The target is a coiled coil domain-containing protein from a Saprospirales bacterium.

Target sequence: MDRDEFKSKAKKQINELFDRIEELEKKQEEVKHTADKKYEEQLKKLKEEKSMLKKRYEELEDVAEERWDEARDAFNKSADSFQKGFNELASIVRL

Starting nanobody, numbered sequentially from its first residue: QVQLQESGGGLVQPGGSLRLSCAASGRNFSLYTMSWFRQAPGKEREFVATAGSSSGRTFYADSVQGRFTVSRDNAKNTVYLQMNSLKPEDTAVYYCAIGLGIRDESDMDYWGQGTQVTVSS

Here is the predicted structure of the unmutated complex.
Amino acid sequence: MDRDEFKSKAKKQINELFDRIEELEKKQEEVKHTADKKYEEQLKKLKEEKSMLKKRYEELEDVAEERWDEARDAFNKSADSFQKGFNELASIVRL
Amino acid sequence: QVQLQESGGGLVQPGGSLRLSCAASGRNFSLYTMSWFRQAPGKEREFVATAGSSSGRTFYADSVQGRFTVSRDNAKNTVYLQMNSLKPEDTAVYYCAIGLGIRDESDMDYWGQGTQVTVSS
């Protein structure tokens, strides 16, 4: 997979992942009365992972050719971590 | 360097309409949420509307639901706010913001300078 093709797929993947957390935040705002401390702690952790994933994607756009494989692998690892974190958060709120 | 430039503000009569635009430059913002906040004199800045990052989802404060429509054009890095049925209480400086959150200004990474909207007879 060439570099431009990977960036395009990564952009689509990160957009989908971020949309899922936006949807979850909207649902939590609608039922805020039942806020759970465990949920809030996990949501904070997931927002940190979201920030890291955004940073990894930005590195893909600017990285030098000789560091491409490292940046690609870091992005993939961060995307997997975010997905796992989201699944944990969704289980807390029964999504 | 990231820069956000709002435009489209002005003076309008109650019941009127305005369309705000915010053009962003300096990077690709397709992964970010694009939002509008507003601040009336003597009040805290408050959430107005957000265009989500991927699915076309939109989010609104209760006070503007049904009257305002937020949209974005990722090819132009631009977010819009169509404001219909304007009321005097909509008078404020309107700010565009770009970040990862929906309603919390602390989640926003970039802010514009603001554009004045005045609704008065």
């Amino acid at each position: 997979m060439d570099r431009d093709e990977f960036k395009s797929k990564a952009k689509k993947q990160i957009n989908e992942l971020f949309d899922r957390i936006e949807e979850l935040e909207k649902k939590q705002e609608e039922v805020k009365h039942t806020a759970d401390k465990k949920y809030e702690e996990q949501l904070k952790k997931l927002k940190e992972e979201k920030s890291m994933l955004k940073k990894r994607y930005e590195e893909l756009e600017d990285v030098a050719e000789e560091r491409w494989d490292e940046a690609r692998d870091a992005f993939n690892k961060s995307a997997d971590s975010f997905q796992k974190g989201f699944n944990e958060l969704a289980s807390i709120v029964r999504l | 360097q990231v820069q956000l430039q709002e435009s489209g503000g002005g003076l309008v009569q109650p019941g009127g309409s305005l369309r705000l635009s915010c053009a962003a430059s300096g990077r690709n913002f397709s992964l970010y949420t694009m939002s509008w906040f507003r601040q009336a004199p003597g009040k805290e800045r408050e959430f107005v509307a957000t265009a989500g990052s991927s699915s076309g989802r939109t989010f609104y404060a209760d006070s503007v639901q049904g009257r305002f429509t937020v949209s974005r054009d990722n090819a132009k890095n631009t977010v819009y706010l169509q404001m219909n049925s304007l009321k005097p209480e909509d008078t404020a400086v309107y700010y565009c913001a770009i970040g990862l959150g929906i309603r919390d200004e602390s989640d926003m990474d970039y802010w514009g300078q603001g554009t004045q909207v005045t609704v008065s007879s």

Everything said here about structure and binding is computed, and no laboratory measurement of affinity stands behind any of it.

The first step tries Gly52→Tyr, in the binder's second binding loop, CDR2. It is predicted to impair binding, so the parent sequence stays as it is. The swap puts a large aromatic side chain where there was none. Neither the parent sequence nor the variant can be placed reliably on the target, so there are no contacts to explain the loss.

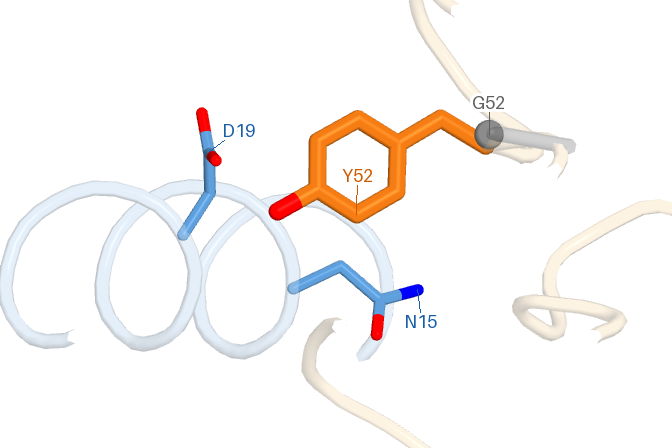
Gly52→Tyr in close-up, with the old binder laid onto the new pose: old side chain gray, new one orange, target residues Asn15 and Asp19 blue. In every panel, a dashed line is a polar contact in that particular model; only those that persist from model to model count as bonds in the text.

Step 2 moves to CDR3, the third binding loop, with Leu100→Phe. The variant is inferior by the score, and the parent sequence is kept. Both residues are hydrophobic, but Phe is bulkier and aromatic. Again neither version has a trustworthy placement, so the contacts cannot say why the larger side chain fares worse.

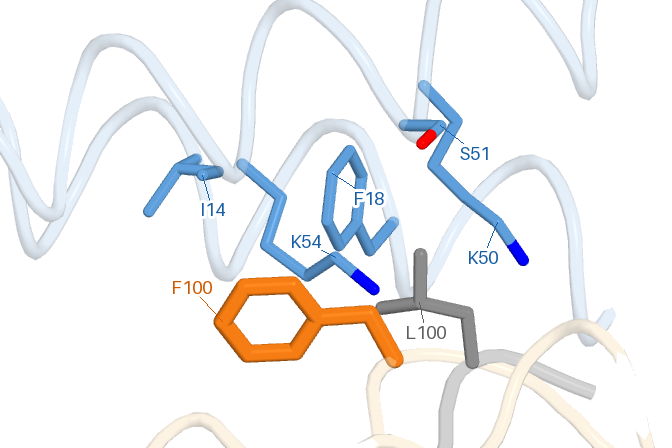
Leu100→Phe in close-up, with target residues Ile14, Phe18, Lys50, Ser51 and Lys54.

Step 3 stays in CDR3 with Ile102→Lys, trading a greasy side chain for a positively charged one. The modelled interface deteriorates, and the swap is dropped. This target carries many acidic residues, so a lysine might have looked welcome. The prediction disagrees, and with no dependable pose on either side of the swap, the reason stays open.

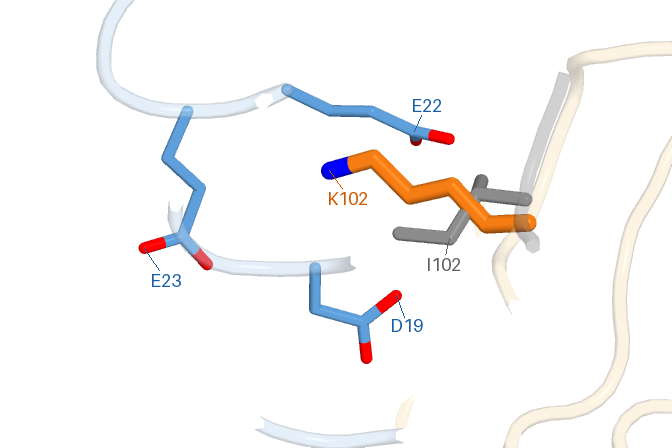
Ile102→Lys in close-up, with the old binder laid onto the new pose and target residues Asp19, Glu22 and Glu23 shown.

Step 4 returns to position 100 with Leu100→Ile. This variant is predicted to bind better, and it becomes the parent sequence. The binder now has a confident placement: the backbone of Ile100 hydrogen-bonds to the target's Lys50, and the residue packs against Lys50, Ser51 and Lys54. Leu and Ile are equally hydrophobic and the same size, so the difference probably lies in shape. Because the Leu version had no reliable pose, the contacts cannot confirm that.

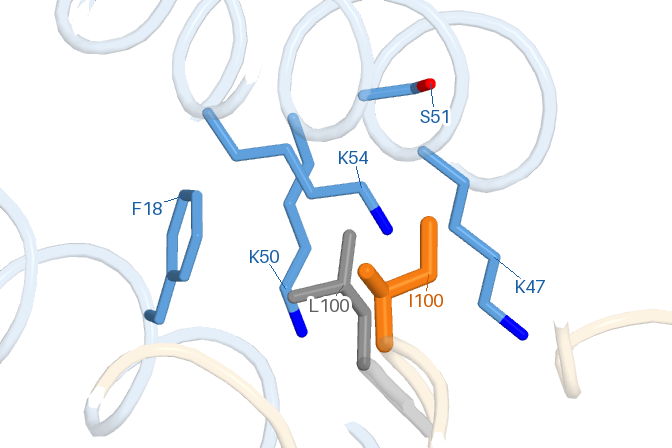
Leu100→Ile in close-up, with target residues Phe18, Lys47, Lys50, Ser51 and Lys54.

Step 5 combines two swaps, Arg57→Asn/Ile100→Gln, one in CDR2 and one in CDR3. Together they bring a large predicted loss, and neither is kept. In the parent sequence, the binder's Arg57 forms salt bridges with the target's Asp19 and Glu23, while Ile100 makes the Lys50 contacts just described. The variant has no confident interface. Asn gives up the positive charge and Gln gives up the hydrophobic surface, so either could be to blame, and this step cannot separate them.

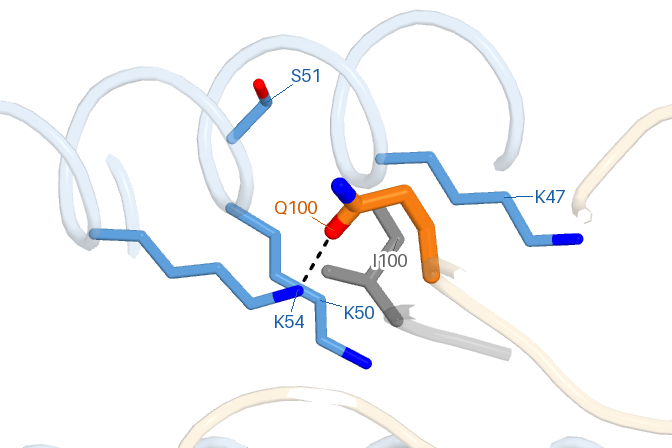
Ile100→Gln in close-up, with target residues Lys47, Lys50, Ser51 and Lys54.

Step 6 turns to CDR1, the first binding loop, with Leu31→Asn. Binding is predicted to be far worse, so Leu31 remains. In the parent sequence this leucine packs against Ile14 and Tyr57 of the target, a hydrophobic residue and an aromatic one. Asn is polar and probably a poor partner for that surface. With it in place, the model no longer finds a dependable pose.

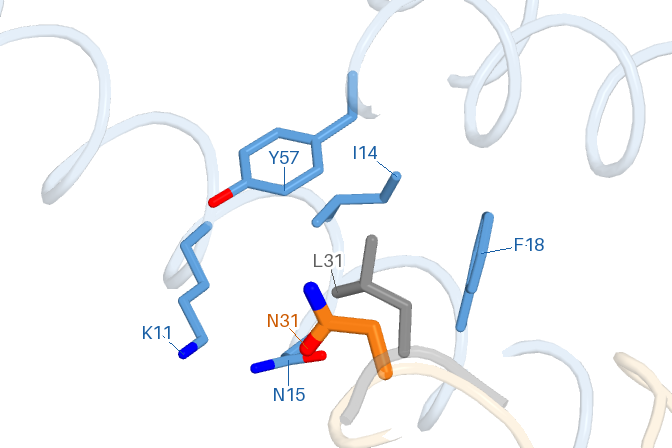
Leu31→Asn in close-up, with the variant laid onto the earlier design's pose and target residues Lys11, Ile14, Asn15, Phe18 and Tyr57 shown.

Step 7 tries Gly52→Leu in CDR2. The result is a large predicted loss, and the glycine stays. In the parent sequence Gly52 only grazes the target's Glu22, so little direct contact is at stake. The likelier problem is the added bulk, perhaps in a spot with little room for a side chain. The variant's own placement is too uncertain to show where a clash might occur.

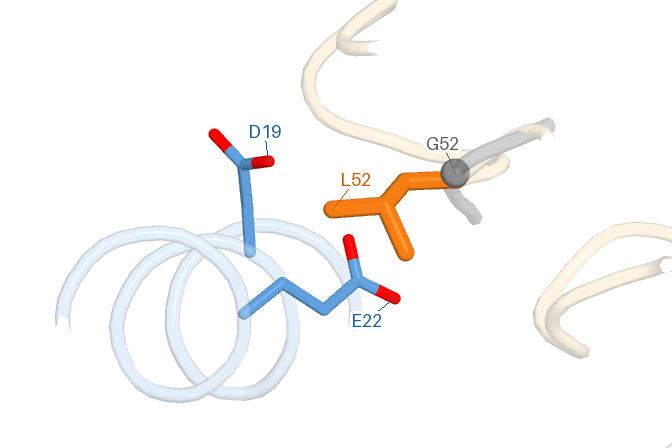
Gly52→Leu in close-up, with the variant laid onto the earlier design's pose and target residues Asp19 and Glu22 shown.

Step 8 makes two swaps at once, Thr33→Gly/Asp109→Glu, in CDR1 and CDR3. The pair is predicted to impair binding, and the parent sequence is unchanged. Before the swaps, the binder's Thr33 packs against Glu22 and its Asp109 forms a salt bridge with Lys54. Gly removes a side chain that was in contact, while Glu keeps the negative charge on a longer arm. The confident pose is lost, and the contacts do not reveal which swap matters more.

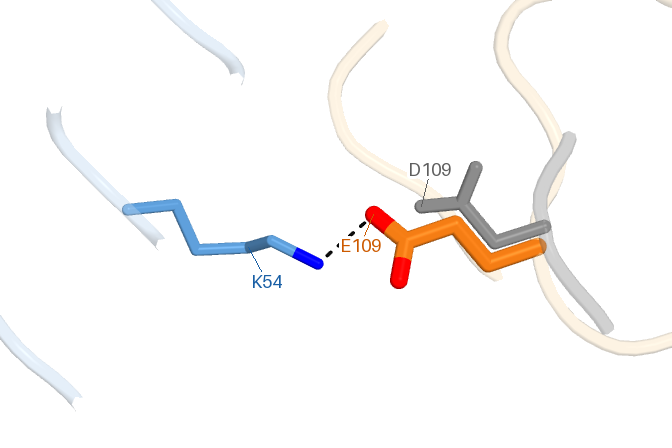
Asp109→Glu in close-up, with target residue Lys54.

Step 9 tests Ser55→Asp in CDR2. The variant is predicted to bind worse and is set aside. Ser55 hydrogen-bonds to the target's Asp19 in the parent sequence. An aspartate there would bring a second negative charge up to the first, and repulsion between them is a reasonable explanation. No reliable placement survives the swap.

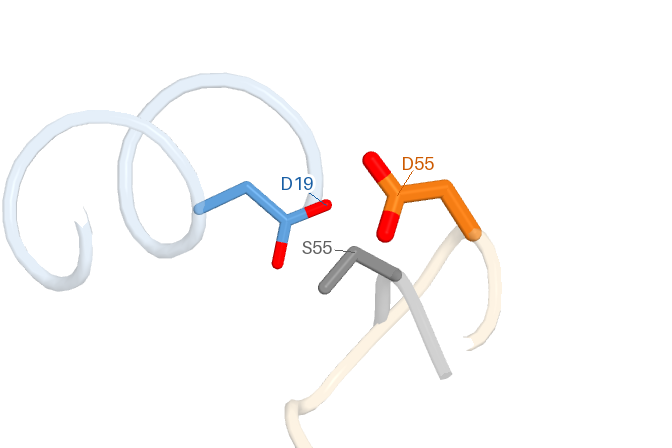
Ser55→Asp in close-up, with target residue Asp19.

Step 10 revisits CDR3 with Ile100→Thr. By the score it is inferior, and Ile100 is retained. Thr is smaller and more polar than Ile, so it likely offers less to the packing against Lys50, Ser51 and Lys54. The model gives no confident contacts for the threonine version, not even the backbone hydrogen bond to Lys50.

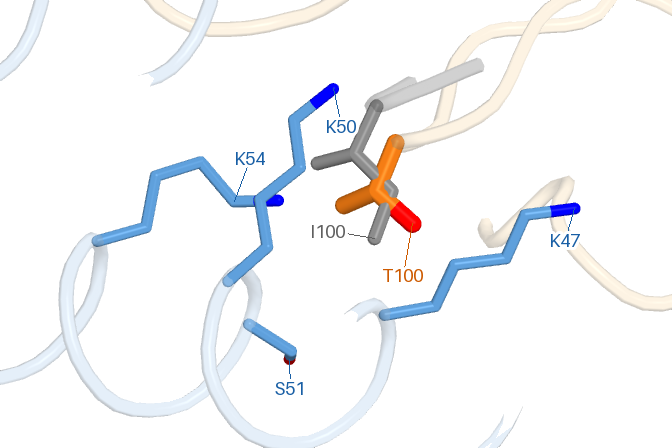
Ile100→Thr in close-up, with target residues Lys47, Lys50, Ser51 and Lys54.

Step 11 tries Ser53→Gly in CDR2. It brings a predicted loss, so the serine stays. Ser53 holds the target's Glu22 twice in the parent sequence, with one hydrogen bond from its backbone and one from its side chain. Gly has no side chain with which to make the second, which probably contributes to the loss. The variant's pose is not dependable enough to tell whether the first would survive.

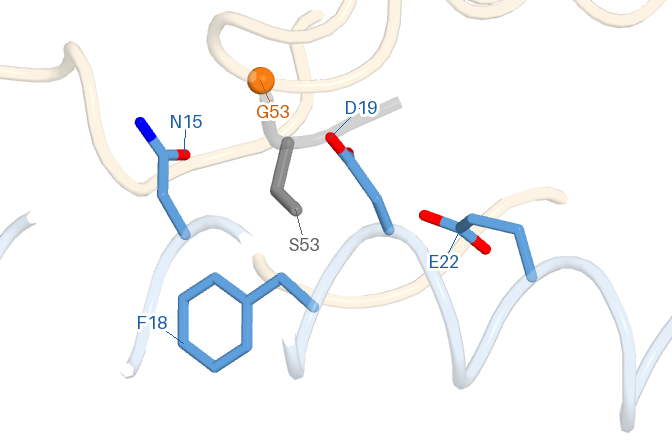
Ser53→Gly in close-up, with target residues Asn15, Phe18, Asp19 and Glu22.

Step 12 pairs Ser30→His in CDR1 with Arg57→Ser in CDR2. Together, Ser30→His/Arg57→Ser is predicted to improve binding by a large margin, and both swaps enter the parent sequence. Ser30 had only grazed Lys11 and Asn15 of the target; His30 packs against Lys11 and Tyr57 and hydrogen-bonds to Asn15. At position 57, the salt bridges to Asp19 and Glu23 give way to a single hydrogen bond from Ser57 to Glu23. Other contacts shift too: the binder's Arg27 trades a salt bridge with Glu58 for one with Asp62, Asn28 gains a hydrogen bond to Glu61, and Leu31 now packs against Lys54. Tyr32 loses a hydrogen bond to Glu58, and Ile100 its packing against Lys54. The larger, aromatic histidine may well help, but the two swaps arrived together and the credit cannot be divided.

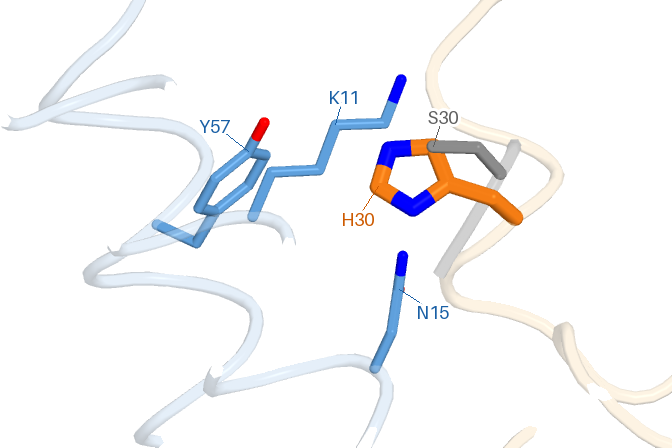
Ser30→His in close-up, with target residues Lys11, Asn15 and Tyr57.

Step 13 tries Tyr32→Thr in CDR1. The modelled interface deteriorates badly, and Tyr32 is kept. The tyrosine packs against the target's Lys54, whereas the much smaller threonine scarcely reaches it. This time the variant does have a confident pose, so the wider damage is visible. Arg27 loses its salt bridge with Asp62 and sits near Lys54, a like charge; Asn28 loses its bond to Glu61, and Ser55 its backbone bond to Asp19. A new contact between the binder's Ile102 and Glu22 does not make up for this. Loss of the large aromatic side chain is the likely root.

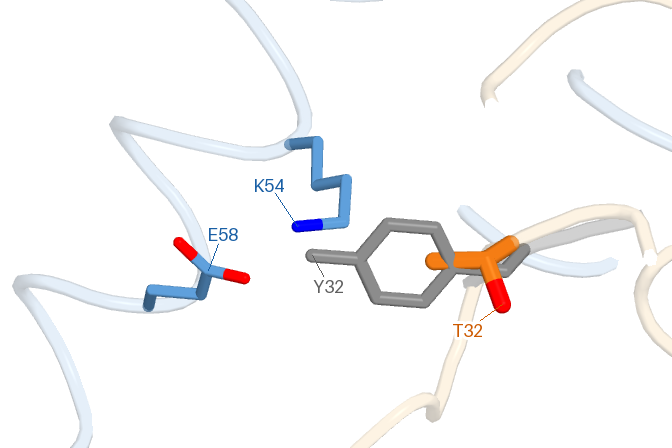
Tyr32→Thr in close-up, with target residues Lys54 and Glu58.

Step 14 brings Gly52→Tyr back, now in the improved parent sequence. It is predicted to bind far worse, and Gly52 stays. The glycine still makes only marginal contact with Glu22, and the tyrosine version has no trustworthy placement. As with leucine at this position, excess bulk is the simplest inference.

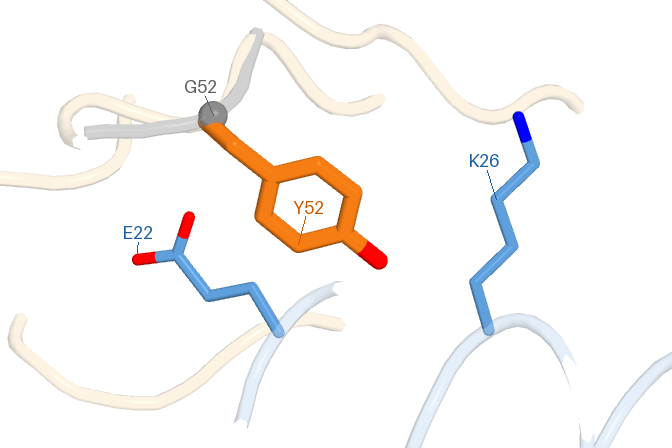
Gly52→Tyr in close-up, with the variant laid onto the earlier design's pose and target residues Glu22 and Lys26 shown.

Step 15 tests Ser54→His in CDR2. The swap is predicted to improve binding, and His54 joins the parent sequence. Ser54 already packed against the target's Asn15 and hydrogen-bonded to Asp19. His54 keeps both contacts and adds packing against Asp19, as might be expected of a larger side chain that is still polar. Within the target itself, a salt bridge also appears between Asp62 and Lys32.

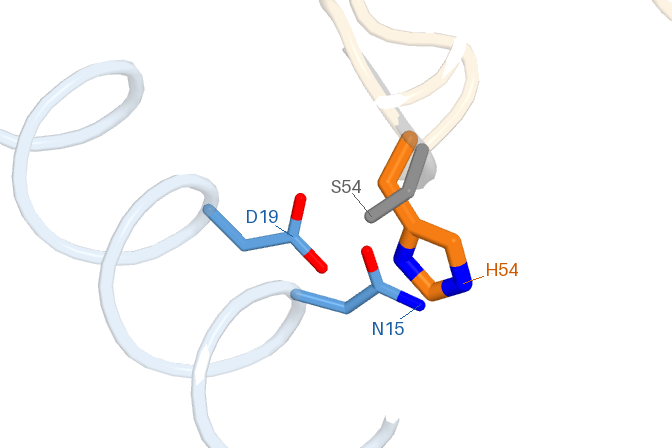
Ser54→His in close-up, with target residues Asn15 and Asp19.

Step 16 goes back to position 57 in CDR2 with Ser57→Tyr. This variant is superior by the score and becomes the parent sequence. Ser57 had been only marginally in touch with Glu23. Tyr57 of the binder hydrogen-bonds to Glu23 and packs against both Glu23 and Lys26, so its greater size and its polar hydroxyl both plausibly help. Nearby, the binder's Ser55 gains a hydrogen bond to Glu22 and packs against it, and Phe59 now packs against Glu25.

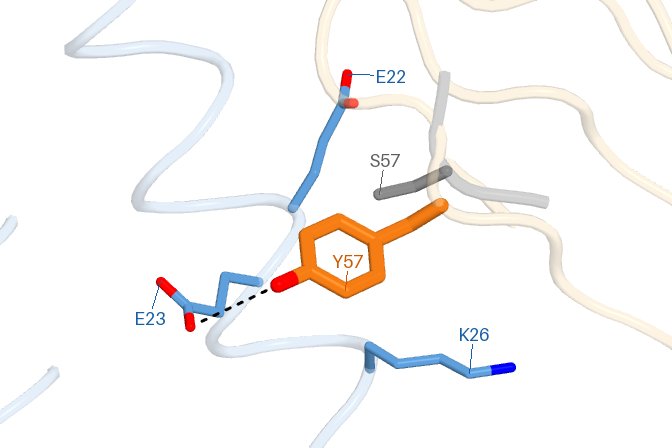
Ser57→Tyr in close-up, with target residues Glu22, Glu23 and Lys26.

Step 17 combines Leu31→Val/Ser53→Gln, in CDR1 and CDR2. The pair is predicted to bind far worse, and the parent sequence stands. Leu31 now packs against Ile14, Phe18, Lys54 and Tyr57 of the target, and Ser53 still holds Glu22 with its two hydrogen bonds. Val is hydrophobic but shorter, so it may fill less of that surface; Gln is polar but longer than Ser. Neither keeps a confident contact, and the step cannot say which swap does the harm.

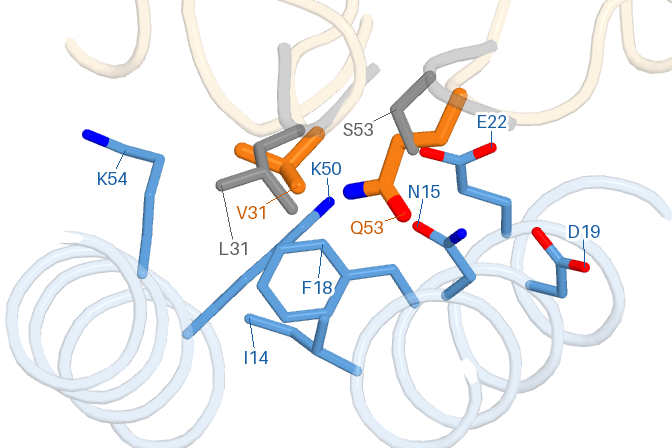
Leu31→Val/Ser53→Gln in close-up, with the variant laid onto the earlier design's pose and target residues Ile14, Asn15, Phe18, Asp19, Glu22, Lys50 and Lys54 shown.

The best design overall is therefore the one from step 16. It differs from the start by Ser30→His, Ser54→His, Arg57→Tyr and Leu100→Ile, and is predicted to bind far better.

Final sequence: QVQLQESGGGLVQPGGSLRLSCAASGRNFHLYTMSWFRQAPGKEREFVATAGSHSGYTFYADSVQGRFTVSRDNAKNTVYLQMNSLKPEDTAVYYCAIGIGIRDESDMDYWGQGTQVTVSS

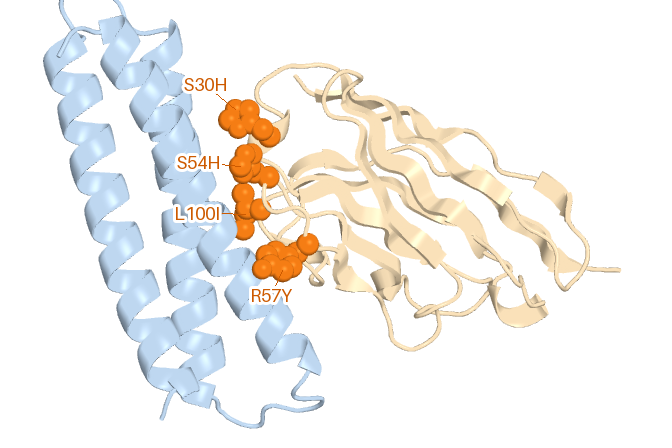
The whole final complex, with the target pale blue, the binder pale orange, and the side chains that differ from the start as orange spheres.

What this target wants, as far as the predictions go, is a binder that pairs a small hydrophobic patch with many polar and charged contacts. The patch belongs to CDR1. Leu31 meets Ile14, Phe18, Lys54 and Tyr57, and the predictions favor keeping it: polar Asn fares far worse, and shorter Val does too, though only alongside another swap. Beside it, position 32 favors a large aromatic residue against Lys54, and His30 looks favorable near Lys11 and Asn15, though it was never tested alone.

CDR2 faces an acidic stretch of the target, Asp19, Glu22 and Glu23. Here the predictions favor side chains that can hydrogen-bond without adding negative charge: Ser at 53 and 55, His at 54, Tyr at 57. An arginine at 57 can form salt bridges, yet the design improves without it, so an apparent charge match is no guarantee. Position 52 is best left as Gly, since both larger side chains tried there are predicted to hurt.

In CDR3, position 100 favors Ile over Leu, Phe and Thr, with Gln also disfavored in a combined test. Ile102, which packs against Glu25 in the final model, is better not replaced by Lys. Around these, the binder's acidic Asp104 and Asp107 pair with the target's Lys47, and its Arg103 with Glu29. Those charged pairs were never varied, so they are sensible to keep but unproven even by prediction.